# Nanobody variants against glyoxalase

The starting design is a nanobody (VHH) that rests its framework against a strand of glyoxalase and lays its CDR3 loop across the neighbouring sheet. All structures and binding outcomes here are computational predictions, and none has been measured.

Target sequence: MSTDGIQGFCVETRNYGATAAFWRSFGFRAVLETDHGSGQWQHPAGGPYVFIVERHDGDPRTYPVLGVPDAAAFSPAREPDFAQPFTPQHWGVTQAFVRDPDGRYVSLEAPLPEGAGAGHGGHGGPSGASAHQGSGHHA

Starting design: QLQLVESGGGLVQAGGSLRLSCTASGSTDTMGWFRQGPGKEREFVAVISGLEGKTYYVDSVKGRFTISRDNAKNTLYLQMNSLKSEDTAVYYCAAKKRPRDPELYWGKGTRVTVSS

Structure prediction before any mutation:
């Protein structure tokens, strides 16, 4: 089996507060919010999450997020049209984007491979960065 | 449009070292290196992401390759030590302007050949 089904949806918006209020009005509650205009929202009745993210360029998109148990073993029945190959993200998953036949994005998220997230080996960005950056795909 | 210009590829003996560079035409959130060997799919090598500069590596290069970034110059580096013949590939720089962009911008690639 190549996926674990729909885990959630990413909802882009030009106005986080207004879109959050919209989802709250349908009974969704925030389980995580960032200081960068994003948050994960879940309904107490269960079901997939809604991740709201502020984006100011272009038209806002909505796309599903599929769980993938193991990126290295990912073997769908048809070769996907990758917009982004599986690439580690700073919130602890490896993520790909594929396009459906109409060009819509679908996100694929898998756990990082064992040992992949341990290397902080460069003189890159600032040390001591906050642990609260990233997506709300984590509880 | 974000443009990426790579340099530093070449021929090197096994056990040797090589340093790749990639300069972006503007600021980025995430930059990384991918590689494609003959007859293989493009695979992830290393990434540096976010303002704090968290780094991630594929297991096969961990401990041998070091990714780093100079944000003031919009330049990404890959220091490759203890090179093996399996590291022979075209190395591609990739970047996102924003963390939630679904598509990567890609460089043209730079060839690395590791001879025995």
């Amino acid at each position: 089996m190549s996926t674990d089904g729909i885990q959630g949806f990413c909802v882009e918006t030009r106005n986080y507060g207004a879109t959050a209020a919209f989802w709250r009005s349908f009974g969704f509650r925030a389980v995580l919010e960032t200081d960068h205009g994003s948050g994960q929202w879940q309904h107490p009745a269960g079901g997939p999450y809604v991740f709201i993210v502020e984006r100011h360029d272009g038209d806002p998109r909505t796309y599903p997020v599929l769980g993938v148990p193991d990126a290295a073993a990912f073997s769908p029945a048809r070769e996907p049209d990758f917009a982004q190959p599986f690439t580690p993200q700073h919130w602890g998953v490896t993520q790909a984007f594929v396009r459906d036949p109409d060009g819509r994005y679908v996100s694929l998220e898998a756990p990082l491979p064992e040992g992949a997230g341990a290397g902080h080996g460069g003189h890159g960005g600032p040390s001591g960065a906050s642990a609260h950056q990233g997506s709300g795909h984590h509880a | 449009q974000l443009q990426l210009v790579e340099s530093g590829g070449g021929l090197v003996q096994a056990g040797g070292s090589l340093r790749l560079s990639c300069t972006a035409s503007g600021s980025t959130d995430t930059m990384g290196w991918f590689r494609q060997g003959p007859g293989k799919e493009r695979e992830f090598v290393a990434v540096i992401s976010g303002l704090e500069g968290k780094t991630y590596y594929v297991d096969s290069v961990k401990g041998r390759f070091t990714i780093s970034r100079d944000n003031a110059k919009n330049t990404l580096y890959l220091q490759m030590n203890s090179l093996k013949s399996e590291d022979t590939a075209v190395y591609y720089c990739a970047a996102k302007k924003r963390p939630r962009d679904p598509e990567l911008y890609w460089g043209k690639g730079t060839r690395v050949t590791v001879s025995s």

Numbering is sequential along each chain, not by an antibody scheme. Binder Phe34, Phe44, Val47, Tyr56 and Trp106 cover target Pro85, Thr87 and Pro88, while binder Ser49 and Lys54 meet target His90. In CDR3, Arg100 lies against target Phe51 and Val53, and Pro102 against target Arg61, Phe97 and Tyr105.

Changes are always in the binder. Each mutant is built from and compared with the reference, the best design so far.

## K96S and P102V

Binder Lys96 hydrogen-bonds to target Gln84, and Pro102 sits on target Arg61, Phe97 and Tyr105. With serine and valine in their places, the mutant underperforms the starting design by a wide margin in silico. No reliable pose emerges, so the loss could come from the missing hydrogen bond, the missing proline ring or both.

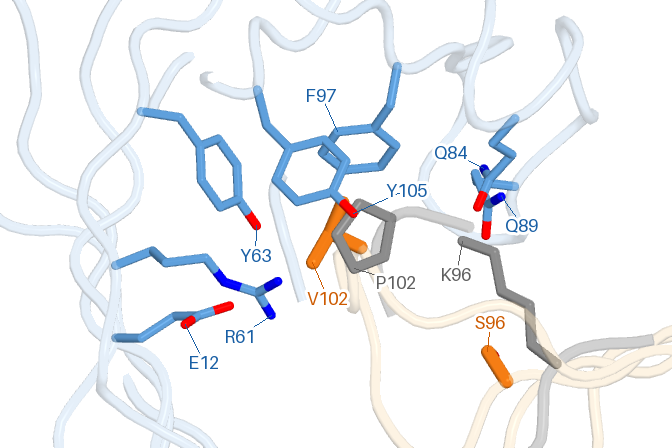
Changes P102V and K96S, with old side chains in gray, new ones in orange and target residues, including Gln84, Phe97 and Tyr105, in blue. The close-ups each come from a single predicted structure, whose polar contacts are dashed; only those that persist from model to model count as bonds in the text.

## E52N, E103V and L104S

Binder Glu52 has no stable partner, and Leu104 leans on target Gln84. Binder Glu103 forms a salt bridge with target Arg99, hydrogen-bonds to Tyr105 and touches Ala83. The triple mutant underperforms badly in silico and cannot be placed with confidence. The CDR3 changes are the likelier causes, since they replace contact residues.

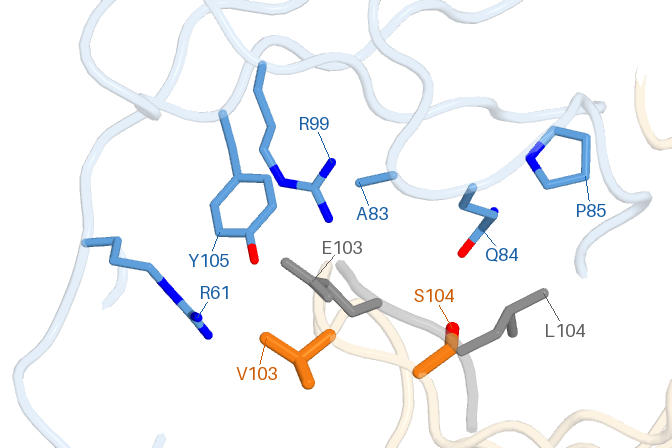
E103V and L104S near target Ala83, Gln84, Arg99 and Tyr105.

## G53S

Binder Gly53 makes no lasting contact with the target. Serine performs about the same in silico, and the reference stays. The new side chain also finds no partner, which probably explains the tolerance, although binder Arg100 trades its contact with target Val53 for a salt bridge to Glu109.

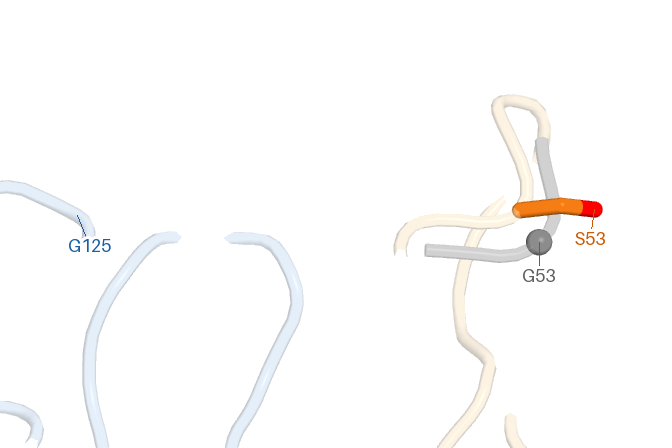
G53S with target Gly125.

## K96T and D101T

Threonine replaces both binder Lys96, which hydrogen-bonds to target Gln84, and Asp101, which only grazes target Arg55, Gln84 and Phe97. This mutant outperforms the reference in silico and takes its place.

Thr96 just brushes target Gln84, while Thr101 settles against Val53. The pose shifts, giving binder Asp29 and Thr30 hydrogen bonds to target His90 and Gln89 and separating binder Glu41 from the like-charged target Glu79. Binder Glu103 leaves target Arg99. The gain may come from this reseating, and neither change can be credited alone.

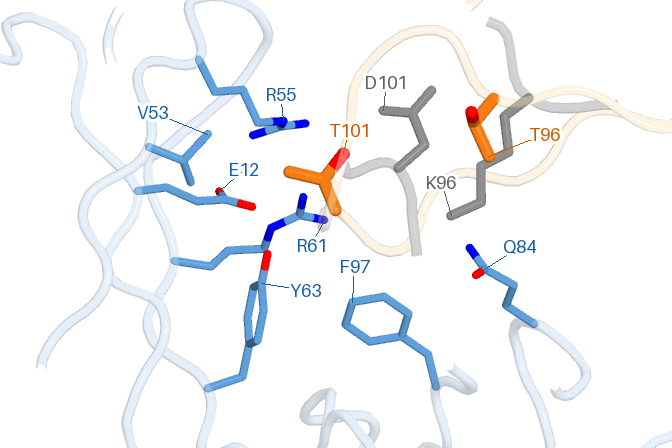
D101T and K96T among target Val53, Arg55, Gln84 and Phe97.

## E103Q

In the new reference, binder Glu103 forms salt bridges with target Arg55 and Arg61. Glutamine keeps its size but removes its charge. In silico, the mutant underperforms severely and has no dependable pose. This single change suggests that a negative charge between the arginines helps anchor CDR3.

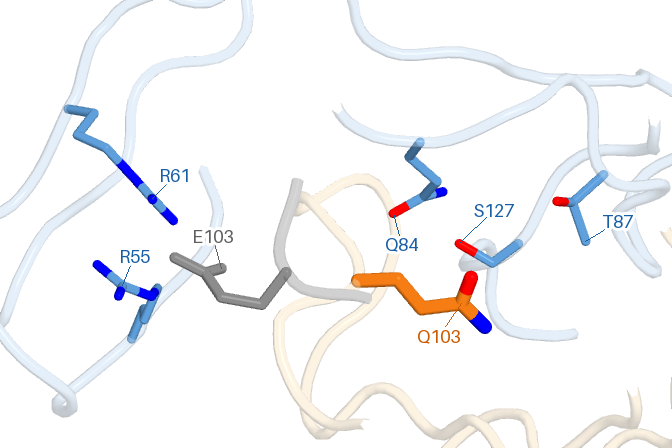
E103Q beside target Arg55, Arg61 and Gln84.

## R98L

Binder Arg98, initially paired with target Asp57, now lies against target Arg55. The leucine mutant outperforms the reference in silico and is carried forward. Leu98 keeps the Arg55 contact as the pose adjusts. It plausibly suits the arginine's aliphatic stem without bringing a second positive charge close.

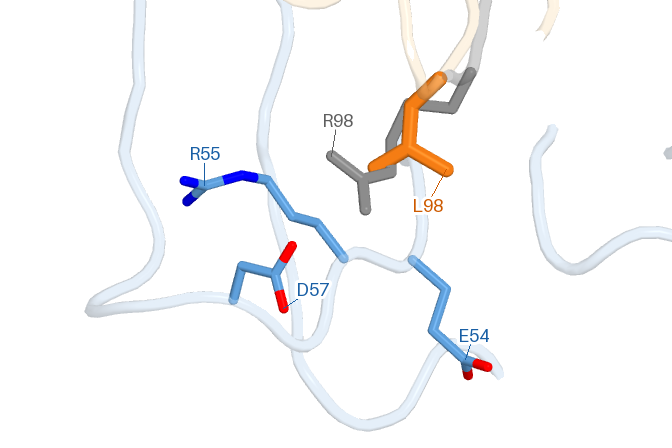
R98L with target Glu54, Arg55 and Asp57.

## I48R, G53S and L104M

Binder Ile48 and Gly53 have no persistent contacts, whereas Leu104 rests on target Gln84 and Pro85. Together, the changes outperform the reference in silico, and all three are kept.

Met104 extends to target Thr87 as well, Ser53 skims Gly119, and Arg48 finds no steady partner. In a shifted pose, binder Ser49 hydrogen-bonds to target Gln89, and binder Tyr56 to that residue's backbone. Methionine's longer, flexible side chain may fit this surface better, but its contribution is not isolated.

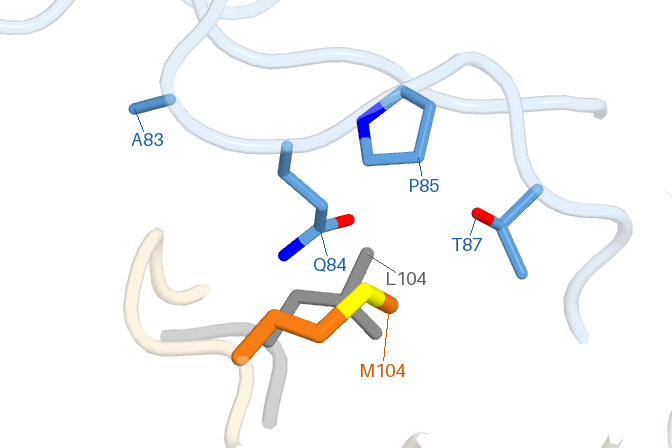
L104M alongside target Ala83, Gln84, Pro85 and Thr87.

## G50E and T101R

Binder Gly50 lightly touches target His90, and the backbone of Thr101 hydrogen-bonds to target Gln84. With charges at both positions, the mutant underperforms heavily in silico.

Arg101 forms a salt bridge with target Glu12 but also approaches the positive Arg55. Glu50 has no stable partner, and binder Thr30 and Ser49 lose contacts with target Gln89. Charge repulsion, disturbance around Gln89 or both could outweigh the new salt bridge.

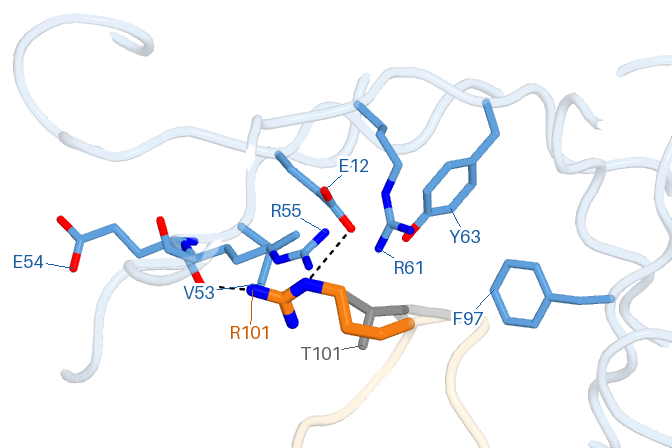
T101R among target Glu12, Val53, Glu54 and Arg55.

## T101D and M104L

These changes restore two starting residues. Binder Thr101 bonds through its backbone to target Gln84, and Met104 spans target Gln84, Pro85 and Thr87. The mutant greatly underperforms the reference in silico.

Asp101 keeps the backbone bond, but Leu104 reaches only Gln84, and binder Pro102 loses its own bond to that residue. Reduced packing is one likely cost, and an acid near target Glu12 may be another.

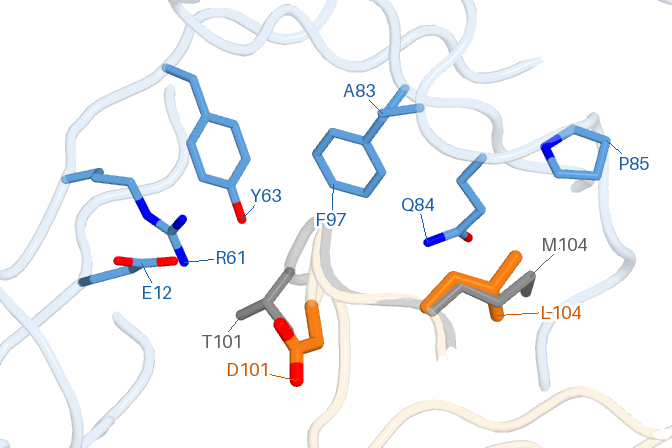
T101D and M104L with target Glu12, Gln84 and Pro85.

## D29S and P102V

Binder Asp29 hydrogen-bonds to target His90. Binder Pro102 nestles among target Arg61, Tyr63, Phe97 and Tyr105, with its backbone bonded to Gln84. In silico, this pair of changes underperforms by a long way.

Ser29 scarcely reaches His90. Val102 retains Phe97 and Tyr105 and gains a backbone bond to Tyr63, but the pose moves and binder positions 101 and 102 both let go of Gln84. Proline may hold the loop in shape, though the lost His90 bond could also matter.

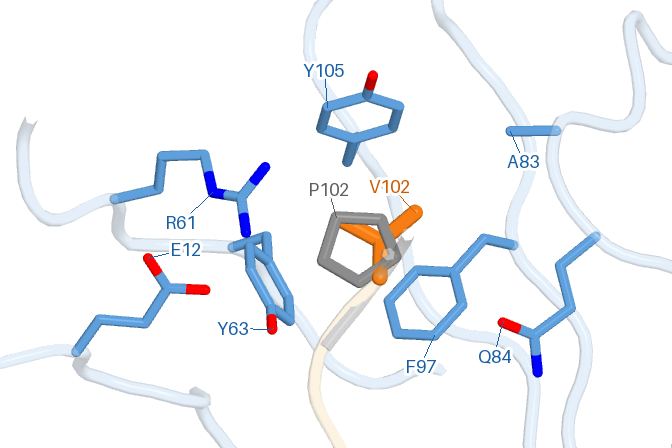
P102V surrounded by target Arg61, Tyr63, Gln84, Phe97 and Tyr105.

## E103L

Leucine replaces binder Glu103, the partner of target Arg55 and Arg61. The mutant underperforms in silico. Both salt bridges disappear, and in an altered pose Leu103 lies against target Gln84, making a backbone bond there while binder Thr101 and Pro102 lose theirs. Charge again appears important, and the new contacts may explain why leucine costs less than glutamine did.

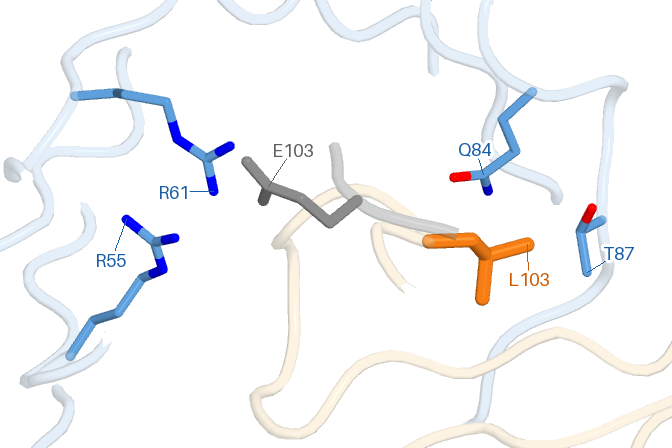
E103L near target Arg55, Arg61, Gln84 and Thr87.

## S49G and G50R

Binder Ser49 hydrogen-bonds to target Gln89 and the backbone of His90, which binder Gly50 just touches. The mutant underperforms sharply in silico.

Gly49 hardly contacts His90, and Arg50 engages nothing consistently. The binder shifts, and its Lys54 and Tyr56 lose their bonds to the target backbone. Removing the hydroxyl or adding bulk next door may unravel this network.

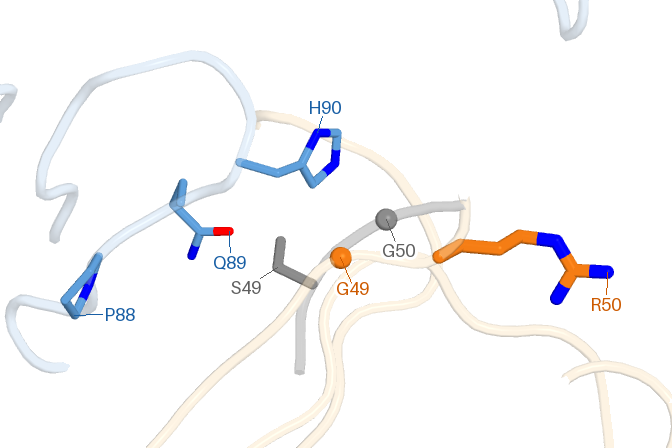
S49G and G50R beside target Pro88, Gln89 and His90.

## T55L

Binder Thr55 shares a backbone-to-backbone hydrogen bond with target Gly119. The leucine mutant roughly matches the reference in silico and is not kept. Leu55 loses the bond and only grazes target Gly117, suggesting that this contact with the glycine-rich tail contributes little.

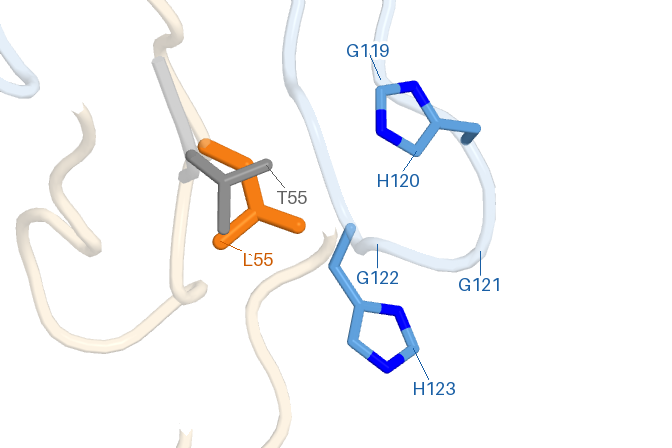
T55L along target Gly119 to His123.

## V47M, P102L and M104N

Binder Val47 rests on target Pro88, Pro102 on target Arg61, Tyr63, Phe97 and Tyr105, and Met104 on target Gln84, Pro85 and Thr87. With all three changed, the mutant underperforms drastically in silico. It has no trustworthy pose, so contacts cannot assign the cause, although disturbing three packed sites at once is probably costly.

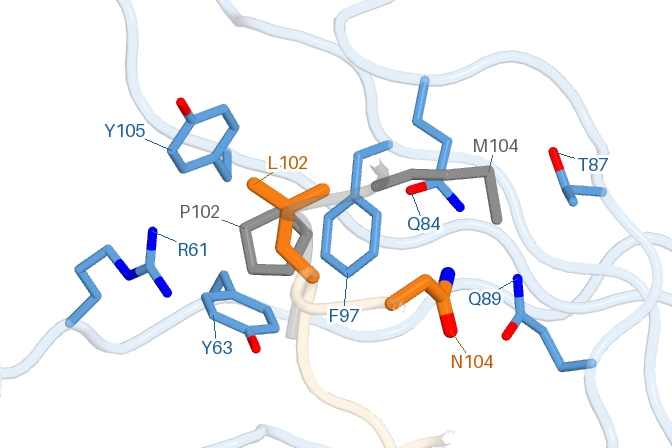
P102L and M104N with target Tyr63, Gln84, Thr87, Phe97 and Tyr105.

## K97R and T101M

Binder Lys97 forms a salt bridge with target Asp57, and Thr101 makes its backbone bond to target Gln84. In silico, the mutant is about level with the reference, which is retained.

Both interactions survive. Met101 adds packing against target Glu12, Val53 and Arg55, while binder Leu98 loses Arg55, so the gains and losses may cancel.

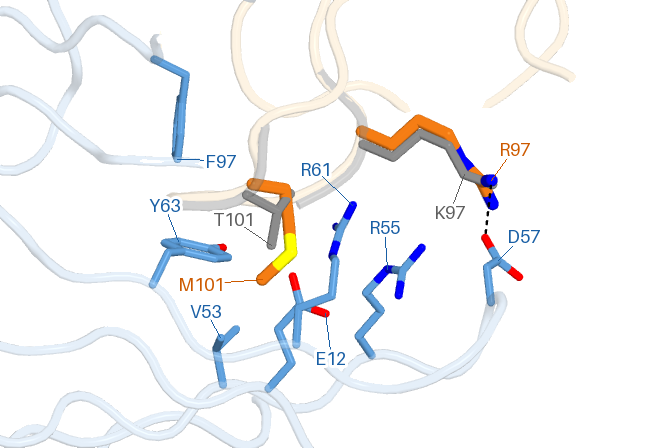
T101M and K97R near target Glu12, Val53, Arg55 and Asp57.

## I48R, G53S, K96T, R98L, D101T and L104M together

The best design overall carries these six changes. It far outperforms the starting design in silico, and its interface is predicted with confidence.

Final design: QLQLVESGGGLVQAGGSLRLSCTASGSTDTMGWFRQGPGKEREFVAVRSGLESKTYYVDSVKGRFTISRDNAKNTLYLQMNSLKSEDTAVYYCAATKLPRTPEMYWGKGTRVTVSS

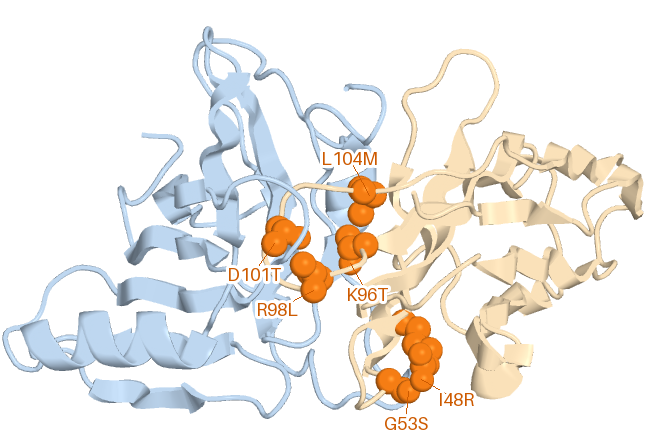
The whole final complex, with the target pale blue, the binder pale orange and the side chains that differ from the start as orange spheres.

## What this target wants from a binder

The predictions favor an acid at binder position 103, between target Arg55 and Arg61, and leucine over arginine at 98, against target Arg55. Single changes support both. Combined changes point to proline at binder 102 for the target's aromatic patch, methionine at 104 across target Gln84, Pro85 and Thr87, and threonine at 96. Binder 101 appears to suit uncharged threonine or methionine, and binder 97 can offer lysine or arginine to target Asp57.

Outside CDR3, the modelled interface uses hydrophobic and aromatic side chains at binder 34, 44, 47, 56 and 106 to cover target Pro85, Thr87 and Pro88. Binder Asp29, Thr30, Ser49, Lys54 and Tyr56 supply hydrogen bonds to target Gln89 and His90.

The predictions disfavor neutralizing binder Glu103. With less certainty, because the changes came in groups, they also argue against replacing binder Pro102 or Ser49, placing large charged residues at 50, charging 101, or putting small polar residues at 104.